Client: The target is a DEP domain-containing protein from Euteleosteomorpha, and the sequence I have may be only one domain of it. The binder is a 67-residue minibinder.
Target sequence: MNKILNKVPSEKLQRGGKVMRNAILSRAPHMIRDRKYHLKTYRQCCVGTELVDWLVQQSTCVHTRSHAVGMWQVLLEEGVLNHVDQELGFQDKYLFYRFLDDEEEHTPLPSEEEKRESEEELPETILFLAQMGPDALLCMILRKPPGQRTGDDLEIIYDELLHIKALSHLSNTVSLIPPLRHCESYPPL
Starting binder sequence: SPLSPAEIRRLRRALAIAIALKADAEAELAEAEGGSPERRRSIEARIRFFDRLIRLLQAALEKEANQ

Modelled complex:
Amino acid sequence: MNKILNKVPSEKLQRGGKVMRNAILSRAPHMIRDRKYHLKTYRQCCVGTELVDWLVQQSTCVHTRSHAVGMWQVLLEEGVLNHVDQELGFQDKYLFYRFLDDEEEHTPLPSEEEKRESEEELPETILFLAQMGPDALLCMILRKPPGQRTGDDLEIIYDELLHIKALSHLSNTVSLIPPLRHCESYPPL
Amino acid sequence: SPLSPAEIRRLRRALAIAIALKADAEAELAEAEGGSPERRRSIEARIRFFDRLIRLLQAALEKEANQ
Repeated sequence: MNKILNKVPSEKLQRGGKVMRNAILSRAPHMIRDRKYHLKTYRQCCVGTELVDWLVQQSTCVHTRSHAVGMWQVLLEEGVLNHVDQELGFQDKYLFYRFLDDEEEHTPLPSEEEKRESEEELPETILFLAQMGPDALLCMILRKPPGQRTGDDLEIIYDELLHIKALSHLSNTVSLIPPLRHCESYPPL
Repeated sequence: SPLSPAEIRRLRRALAIAIALKADAEAELAEAEGGSPERRRSIEARIRFFDRLIRLLQAALEKEANQ
């Protein structure tokens, strides 16, 4: 699966994680804090649903919550964002995630210069994550057993196949792909 | 025919989907041993559909790689 899809250099993703964290600290600092859940305290973490809410609000190129899930998953696969204590992918749920820079105690807050630089870089960071997000989201969905795919997962799969139909003006071969919505052969799809 | 990088990425995602869904249907067919002929024919039709889609997408991507 990953061999089919394009990759971005690791250095760019590492920087992207820092830019996203610094932007959150600047624009919505309450999102990164100590949290209690089931009698445990989790240091300096974020909530999955809040990360999705925030990202959708930062740019018009992030149109759906699922797209934002894919964008955060890109960073999670790079290791710059992780679930606090389990090997879980990124989910739009009440789950706790921590940025790599928050793993160490007493990590310094970004300087004013670092905040300014991150604010300048944020639009480009969101754009390249937005390009990669659909790939990461799709990989997560396709790794699931078919019976565990949700209706939202199936809609994402279906929408990707429909976009190929829209490319028919560029290739006669692509124009021969029949519409999937009218085919009874895809009950689990 | 020049496709943009974004369009090439969409073709690659569709190829990944078609490969995965074909494999899923093949596993479903194996589990349908002794099931109704209608169900088995339906699964086989999905396998043929995705096999054709894979060939079309591979051909389109090979054409772009040669330009």
Which part of the target does the binder use?

Consultant: Mostly a nonpolar surface built from target helices, including L138, L142, I157, L161, I164, L167 and L170. Acidic D135 and E160 sit beside it, and loops add M1, I4, N6, R149, I177, P178, L180 and Y186. Binder helix 1 supplies R10, R13 and I17, among others; helix 2 supplies R46, F49, F50, L53 and L56. Everything here, poses and binding outcomes alike, is computed from predicted complexes; nothing has been measured.

Client: Start with I17L plus R46H. Does this variant show enhanced affinity over the running best, which for now is the starting design?

Consultant: No, predicted affinity is greatly diminished, so the starting design remains the running best. I17, in helix 1, packs on target L138, I157, E160 and L161; L17 keeps all four and adds L142. In helix 2, R46 packs on Y186, and H46 adds P187 and L189. However, the binder shifts and L53 loses I177. The contacts at the two positions don't explain so large a drop, and the pair can't be separated.

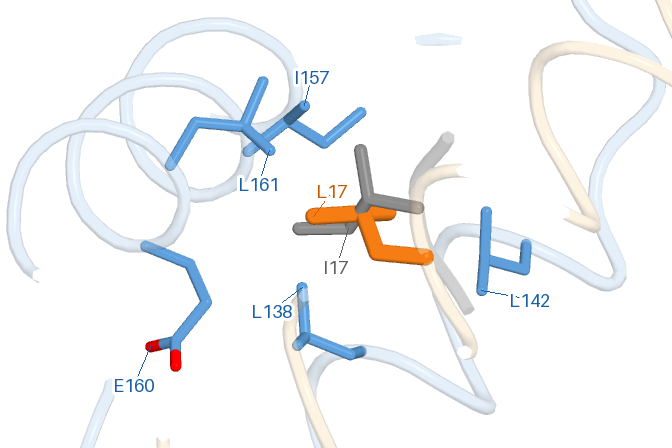
Close-up of I17L, with the old side chain gray, the new one orange and target residues L138, L142, I157, E160 and L161 blue. Throughout, dashed lines are the polar contacts of just the one model drawn; only those that persist from model to model count as bonds in the text.

Client: Can you tell me whether L3Y with R10E improves or worsens binding to the target?

Consultant: It worsens it, by a wide margin in the predictions, and the running best is unchanged. L3, in the loop before helix 1, packs on target L170; Y3 moves to A166 and H169. R10, in helix 1, forms a salt bridge with E160 and a hydrogen bond to H163. E10 instead packs on I164 and hydrogen-bonds to the backbone of K165 and A166, in a shifted pose. A likely factor is charge: glutamate cannot pair with acidic E160. Still, L3Y may share the blame.

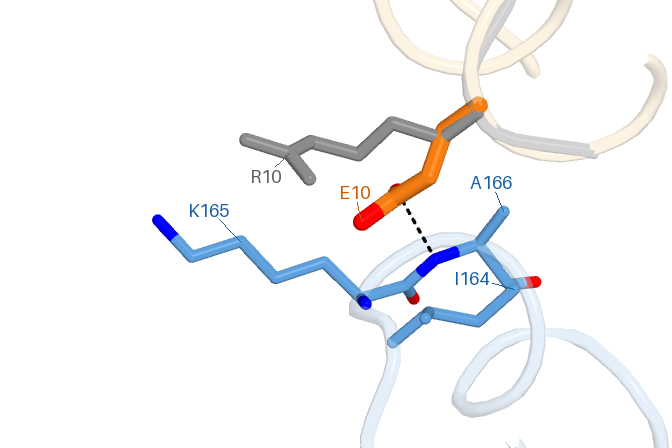
Close-up of R10E, with target residues I164, K165 and A166.

Client: Does L21Y make this binder stickier to the target?

Consultant: No, it is predicted to be about equally sticky, so the substitution is not carried forward. L21, in helix 1, only grazes target R149 and I157. Y21 reaches further, packing on I157, Y186 and P187. The larger aromatic ring probably accounts for the added contact, but the contacts don't show why that brings no predicted gain.

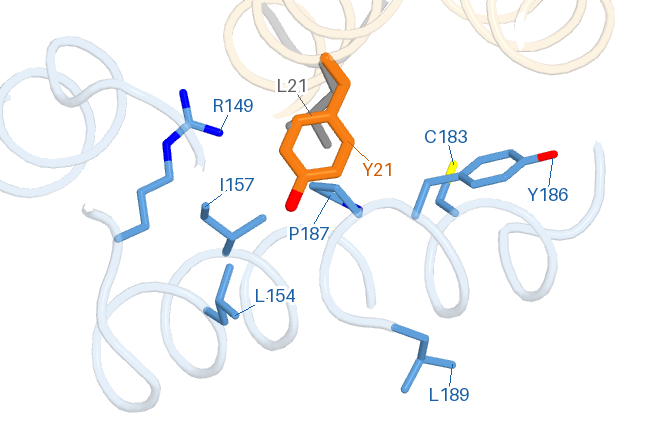
Close-up of L21Y, with target residues R149, L154, I157, C183, Y186, P187 and L189.

Client: Is it correct to say that the R13Q variant outperforms the running best in binding the target?

Consultant: Incorrect; it is predicted to underperform badly, and the running best stays put. R13, in helix 1, forms salt bridges with target D135 and E160 and also packs on P134 and L138. With Q13, the prediction no longer settles on a trustworthy arrangement, so its new contacts can't be read. The likely reason is charge: glutamine is polar but neutral, so it cannot replace arginine's salt bridges to two acids.

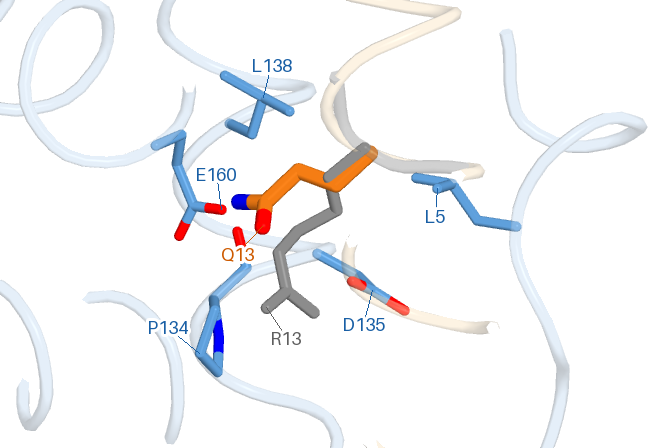
Close-up of R13Q, with the variant laid onto the earlier design's pose and target residues L5, P134, D135, L138 and E160.

Client: How is the thermodynamic favourability of binding affected by S42D?

Consultant: It is essentially unaffected in the predictions, and the running best does not change. S42, near the start of helix 2, makes only slight contact with target S185, and D42 has no lasting contact at all. Elsewhere, L11 trades I164 for neighbouring L167. Since position 42 contributes so little either way, a neutral result is unsurprising.

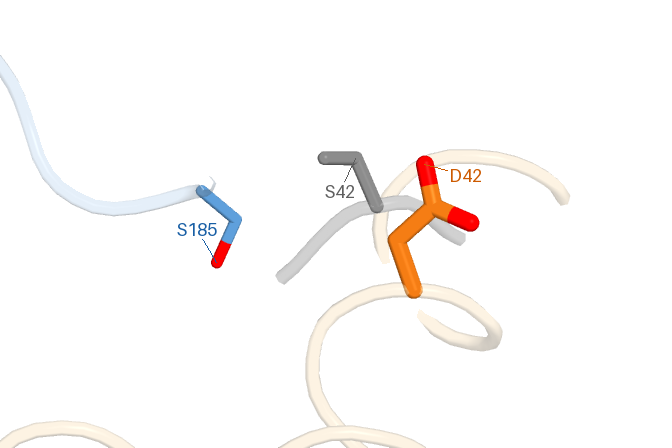
Close-up of S42D, with target residue S185.

Client: Next, R46L by itself. Does that variant show enhanced affinity over the running best?

Consultant: No, its predicted affinity is diminished, and R46 stays. Both the arginine and the leucine pack on target Y186, so the direct contact doesn't explain the loss. What differs is the wider pose: the binder shifts, F49 gains I177, but L11 loses I164 and L53 loses I177. Those lost nonpolar contacts may be part of the cost.

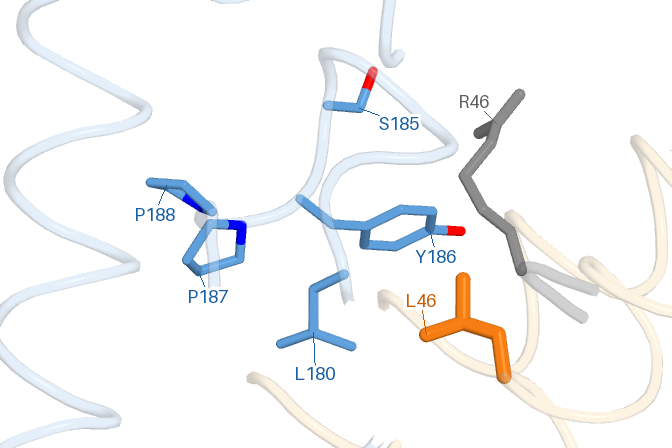
Close-up of R46L, with target residues L180, S185, Y186, P187 and P188.

Client: Can you tell me whether I17V together with F49L improves or worsens binding?

Consultant: The predictions say it worsens, so neither substitution is kept. V17 still packs on target L138, E160 and L161 but loses I157. In helix 2, F49 packs on P178 and L180, whereas L49 packs on L176. The pose shifts: L56 gains L170, while L3, E7 and L53 lose L170, L167 and I177 respectively. Both new side chains are smaller, which probably weakens the packing, but the pair doesn't reveal which one matters more.

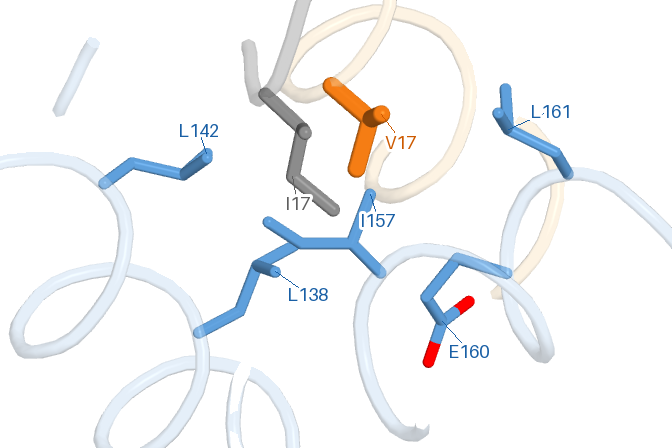
Close-up of I17V, with target residues L138, L142, I157, E160 and L161.

Client: Does L57K make the binder stickier to the target?

Consultant: No, it is predicted to be less sticky, and the running best is retained. L57, in helix 2, lightly touches target I164; K57 lightly touches L161 instead. The larger changes lie elsewhere in a shifted pose. F49 gains L176 and L53 gains L161, but L3, E7 and L11 lose L170, L167 and I164. A plausible reason is that a charged lysine suits this nonpolar neighbourhood less well than leucine.

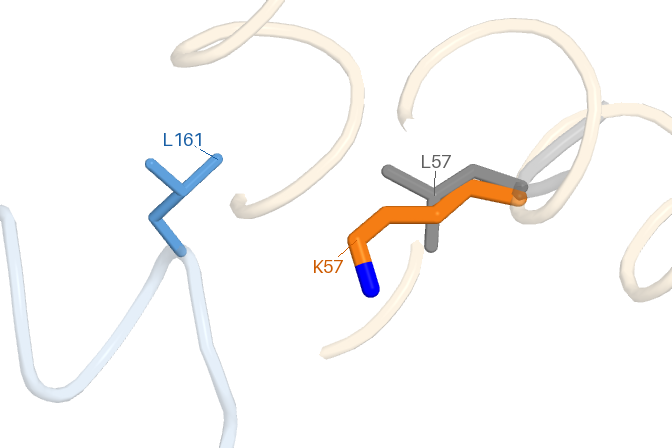
Close-up of L57K, with the old binder laid onto the new pose and target residue L161.

Client: Is it correct to say that the variant with R13Y and R46F outperforms the running best?

Consultant: Incorrect; it is predicted to fall far short, and both arginines stay. R13 pairs with target D135 and E160, while R46 packs on Y186. The model of this variant is too uncertain for the contacts of Y13 or F46 to be trusted. Tyrosine, like glutamine, lacks the positive charge to pair with those acids, which probably contributes. How much R46F adds is unknown.

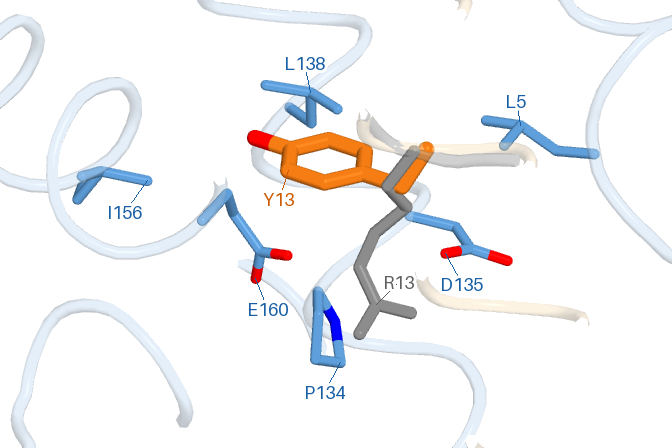
Close-up of R13Y, with the variant laid onto the earlier design's pose and target residues L5, P134, D135, L138, I156 and E160.

Client: How is the thermodynamic favourability of binding affected by R9L?

Consultant: It is predicted to stay about the same, so R9 remains in the running best. R9, in helix 1, makes only marginal contact with target N6, Q131 and D135; L9 is just as marginal against I4 and D135. Nearby, L11 moves from I164 to L167, and R13 no longer packs on P134 or D135. Position 9 seems to sit too far out for its change from charged to nonpolar to matter much.

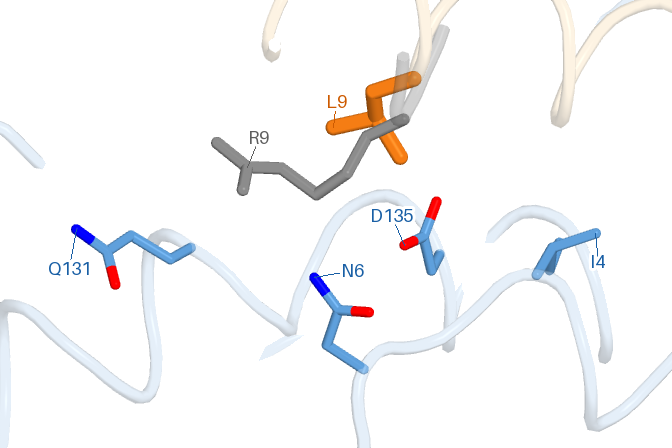
Close-up of R9L, with target residues I4, N6, Q131 and D135.

Client: Does the A16E variant show enhanced affinity over the running best?

Consultant: No, predicted affinity is diminished, and A16 stays. A16, in helix 1, packs on target M1. E16 gains a salt bridge with K3 and packs on I4, yet L3 loses L170, L53 loses I177, and binder R12 ends up near the like-charged K7. The new salt bridge evidently doesn't compensate in the prediction, perhaps because a charged side chain fits poorly among nonpolar target residues.

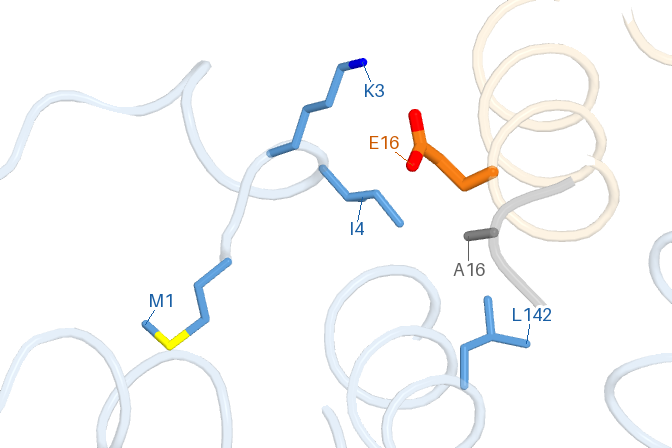
Close-up of A16E, with target residues M1, K3, I4 and L142.

Client: What about A16L? Can you tell me whether it improves or worsens binding to the target?

Consultant: It improves it, according to the predictions, and this variant becomes the running best. Where A16 packs only on target M1, L16 packs on M1, L5, L138 and L142. The probable reason is size and polarity: leucine is a larger nonpolar side chain and covers more of this nonpolar patch.

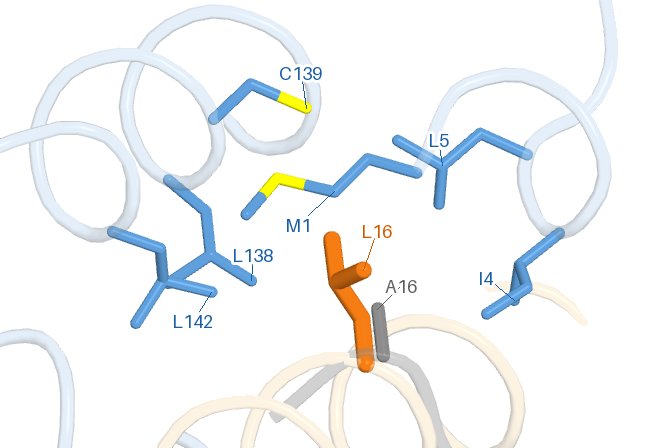
Close-up of A16L, with target residues M1, I4, L5, L138, C139 and L142.

Client: With L16 now in place, does F49Y make the binder stickier to the target?

Consultant: No, it is predicted to be about equally sticky, so F49 stays. In this running best, F49 packs on target Y186. Y49 packs on P178 and L180 instead, with a hydrogen bond to the backbone of P178. Tyrosine keeps the aromatic ring, which may be why the swap is tolerated, but the added hydrogen bond brings no predicted gain.

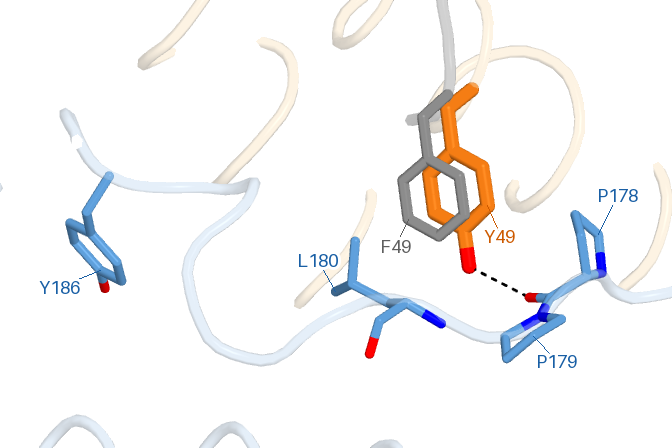
Close-up of F49Y, with target residues P178, P179, L180 and Y186.

Client: Is it correct to say that the variant with R52E and L56A outperforms the running best?

Consultant: Incorrect; predicted performance is on par, and neither substitution is adopted. Both positions are in helix 2. R52 packs on target P178, and L56 on L176 and I177; neither E52 nor A56 holds any lasting contact. The contacts don't explain why losing them costs nothing. Because the two changed together, one could also be masking the other.

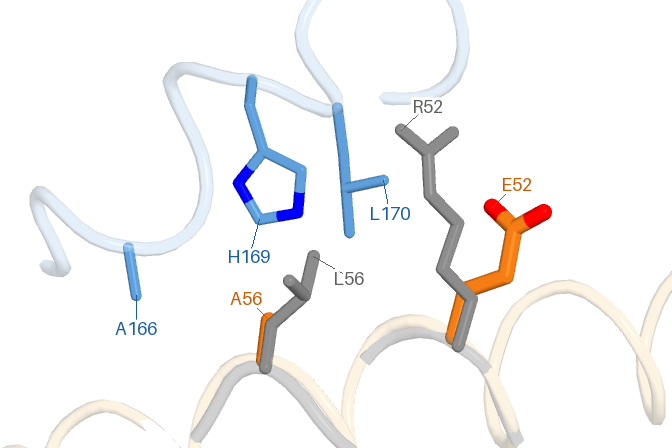
Close-up of L56A and R52E, with the old binder laid onto the new pose and target residues A166, H169 and L170.

Client: How is the thermodynamic favourability of binding affected by E64F?

Consultant: It is predicted to be unaffected, or nearly so, and E64 is kept. E64, near the end of helix 2, has no lasting contact with the target. F64 packs on H169, but L56 loses I177. The gain of one contact and loss of another may roughly cancel.

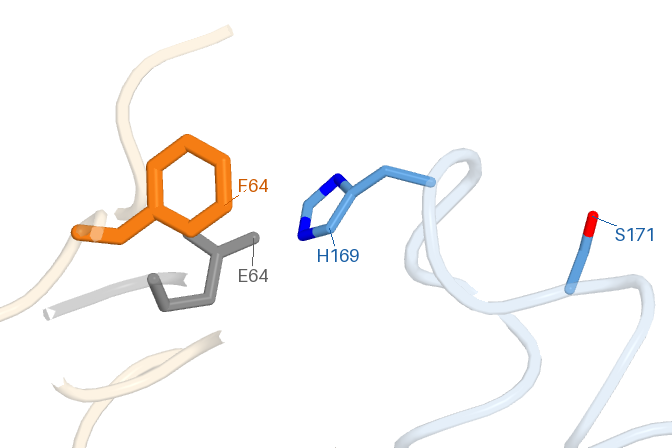
Close-up of E64F, with target residues H169 and S171.

Client: Does the variant carrying A20T and A25Y show enhanced affinity over the running best?

Consultant: Yes, predicted affinity is enhanced, so both substitutions join L16 in the running best. A20, in helix 1, packs on target L142, and T20 does the same. A25, further along that helix, has no lasting contact, while Y25 lightly touches Y186 and P187. These modest changes don't fully explain the improvement, and the credit can't be divided between them.

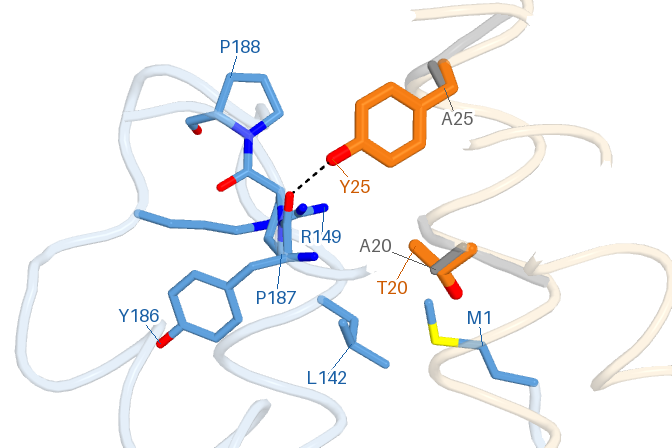
Close-up of A20T and A25Y, with target residues M1, L142, R149, Y186, P187 and P188.

Client: Can you tell me whether P2R improves or worsens binding?

Consultant: Neither; it looks neutral in the predictions, and P2 stays. This position, in the loop before helix 1, has no lasting target contact as proline or as arginine. L11 gains I164 elsewhere, without a predicted benefit. An added charge that meets nothing on the target would be expected to do little.

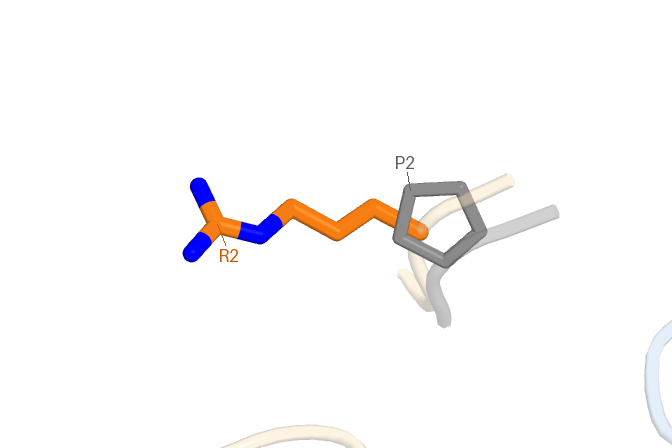
Close-up of P2R, with no target residue close enough to be drawn.

Client: Does R12K combined with F49Y make the binder stickier to the target?

Consultant: No, the prediction is about equally sticky, so the running best stands. R12, in helix 1, packs on target I4; K12 does too, and adds a hydrogen bond to N6. At position 49, both phenylalanine and tyrosine pack on P178 and L180. E7 also gains L170, and F50 gains L161. Both substitutions are conservative, keeping a positive charge at 12 and an aromatic ring at 49, which fits a neutral outcome.

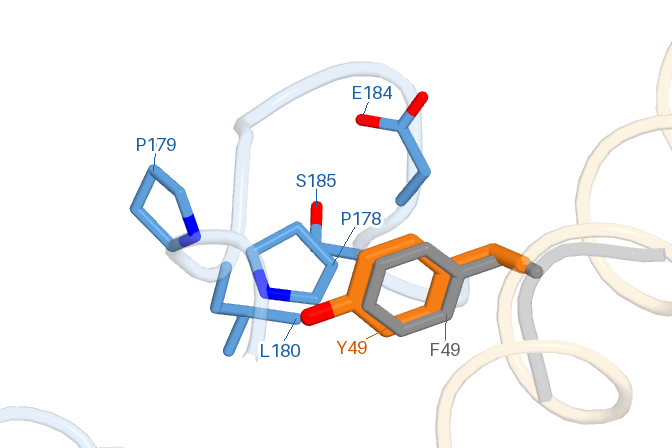
Close-up of F49Y, with target residues P178, P179, L180, E184 and S185.

Client: Which design is the overall best, then?

Consultant: The one carrying A16L, A20T and A25Y, predicted to bind far better than the starting design.
Final binder sequence: SPLSPAEIRRLRRALLIAITLKADYEAELAEAEGGSPERRRSIEARIRFFDRLIRLLQAALEKEANQ

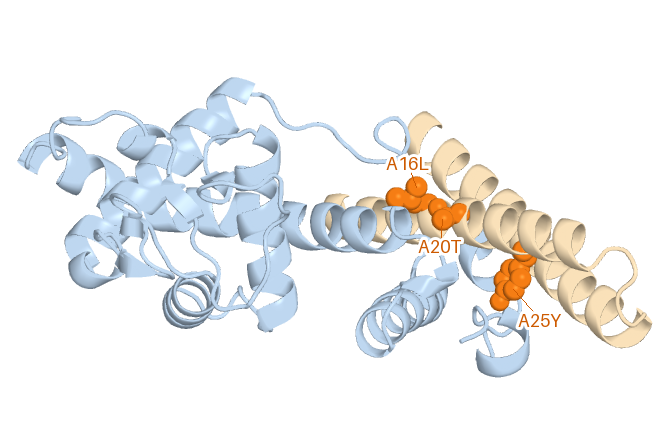
The whole final complex, with the target pale blue, the binder pale orange and the side chains that differ from the start shown as orange spheres.

Client: What does this target want from a binder?

Consultant: Above all, the predictions favor arginine at position 13, facing target D135 and E160. Neutral glutamine alone is predicted to be very costly there, and tyrosine fares no better in a pair. Arginine at 10 also suits E160 and H163; glutamate looks unsuitable, though it was tried only alongside L3Y.

Next comes nonpolar packing from helix 1. Position 16 favors a large nonpolar side chain against M1, L5 and L142: leucine helps, while glutamate hurts despite its salt bridge. Isoleucine at 17 is the safe choice, since leucine and valine both appear in weaker predicted variants, though never alone. Threonine at 20 and tyrosine at 25 are favored as a pair.

On helix 2, position 49 accepts phenylalanine or tyrosine against P178 and L180; leucine there is doubtful, having been tried only with I17V. Keep arginine at 46, where leucine alone is predicted to weaken binding, and leucine at 57, where lysine does.

Positions 2, 9, 21, 42 and 64 tolerate the single changes tried, so they offer little leverage here. Avoid removing the positive charge that faces the acids or putting charge into the nonpolar patch, and don't count on an extra contact to mean tighter predicted binding.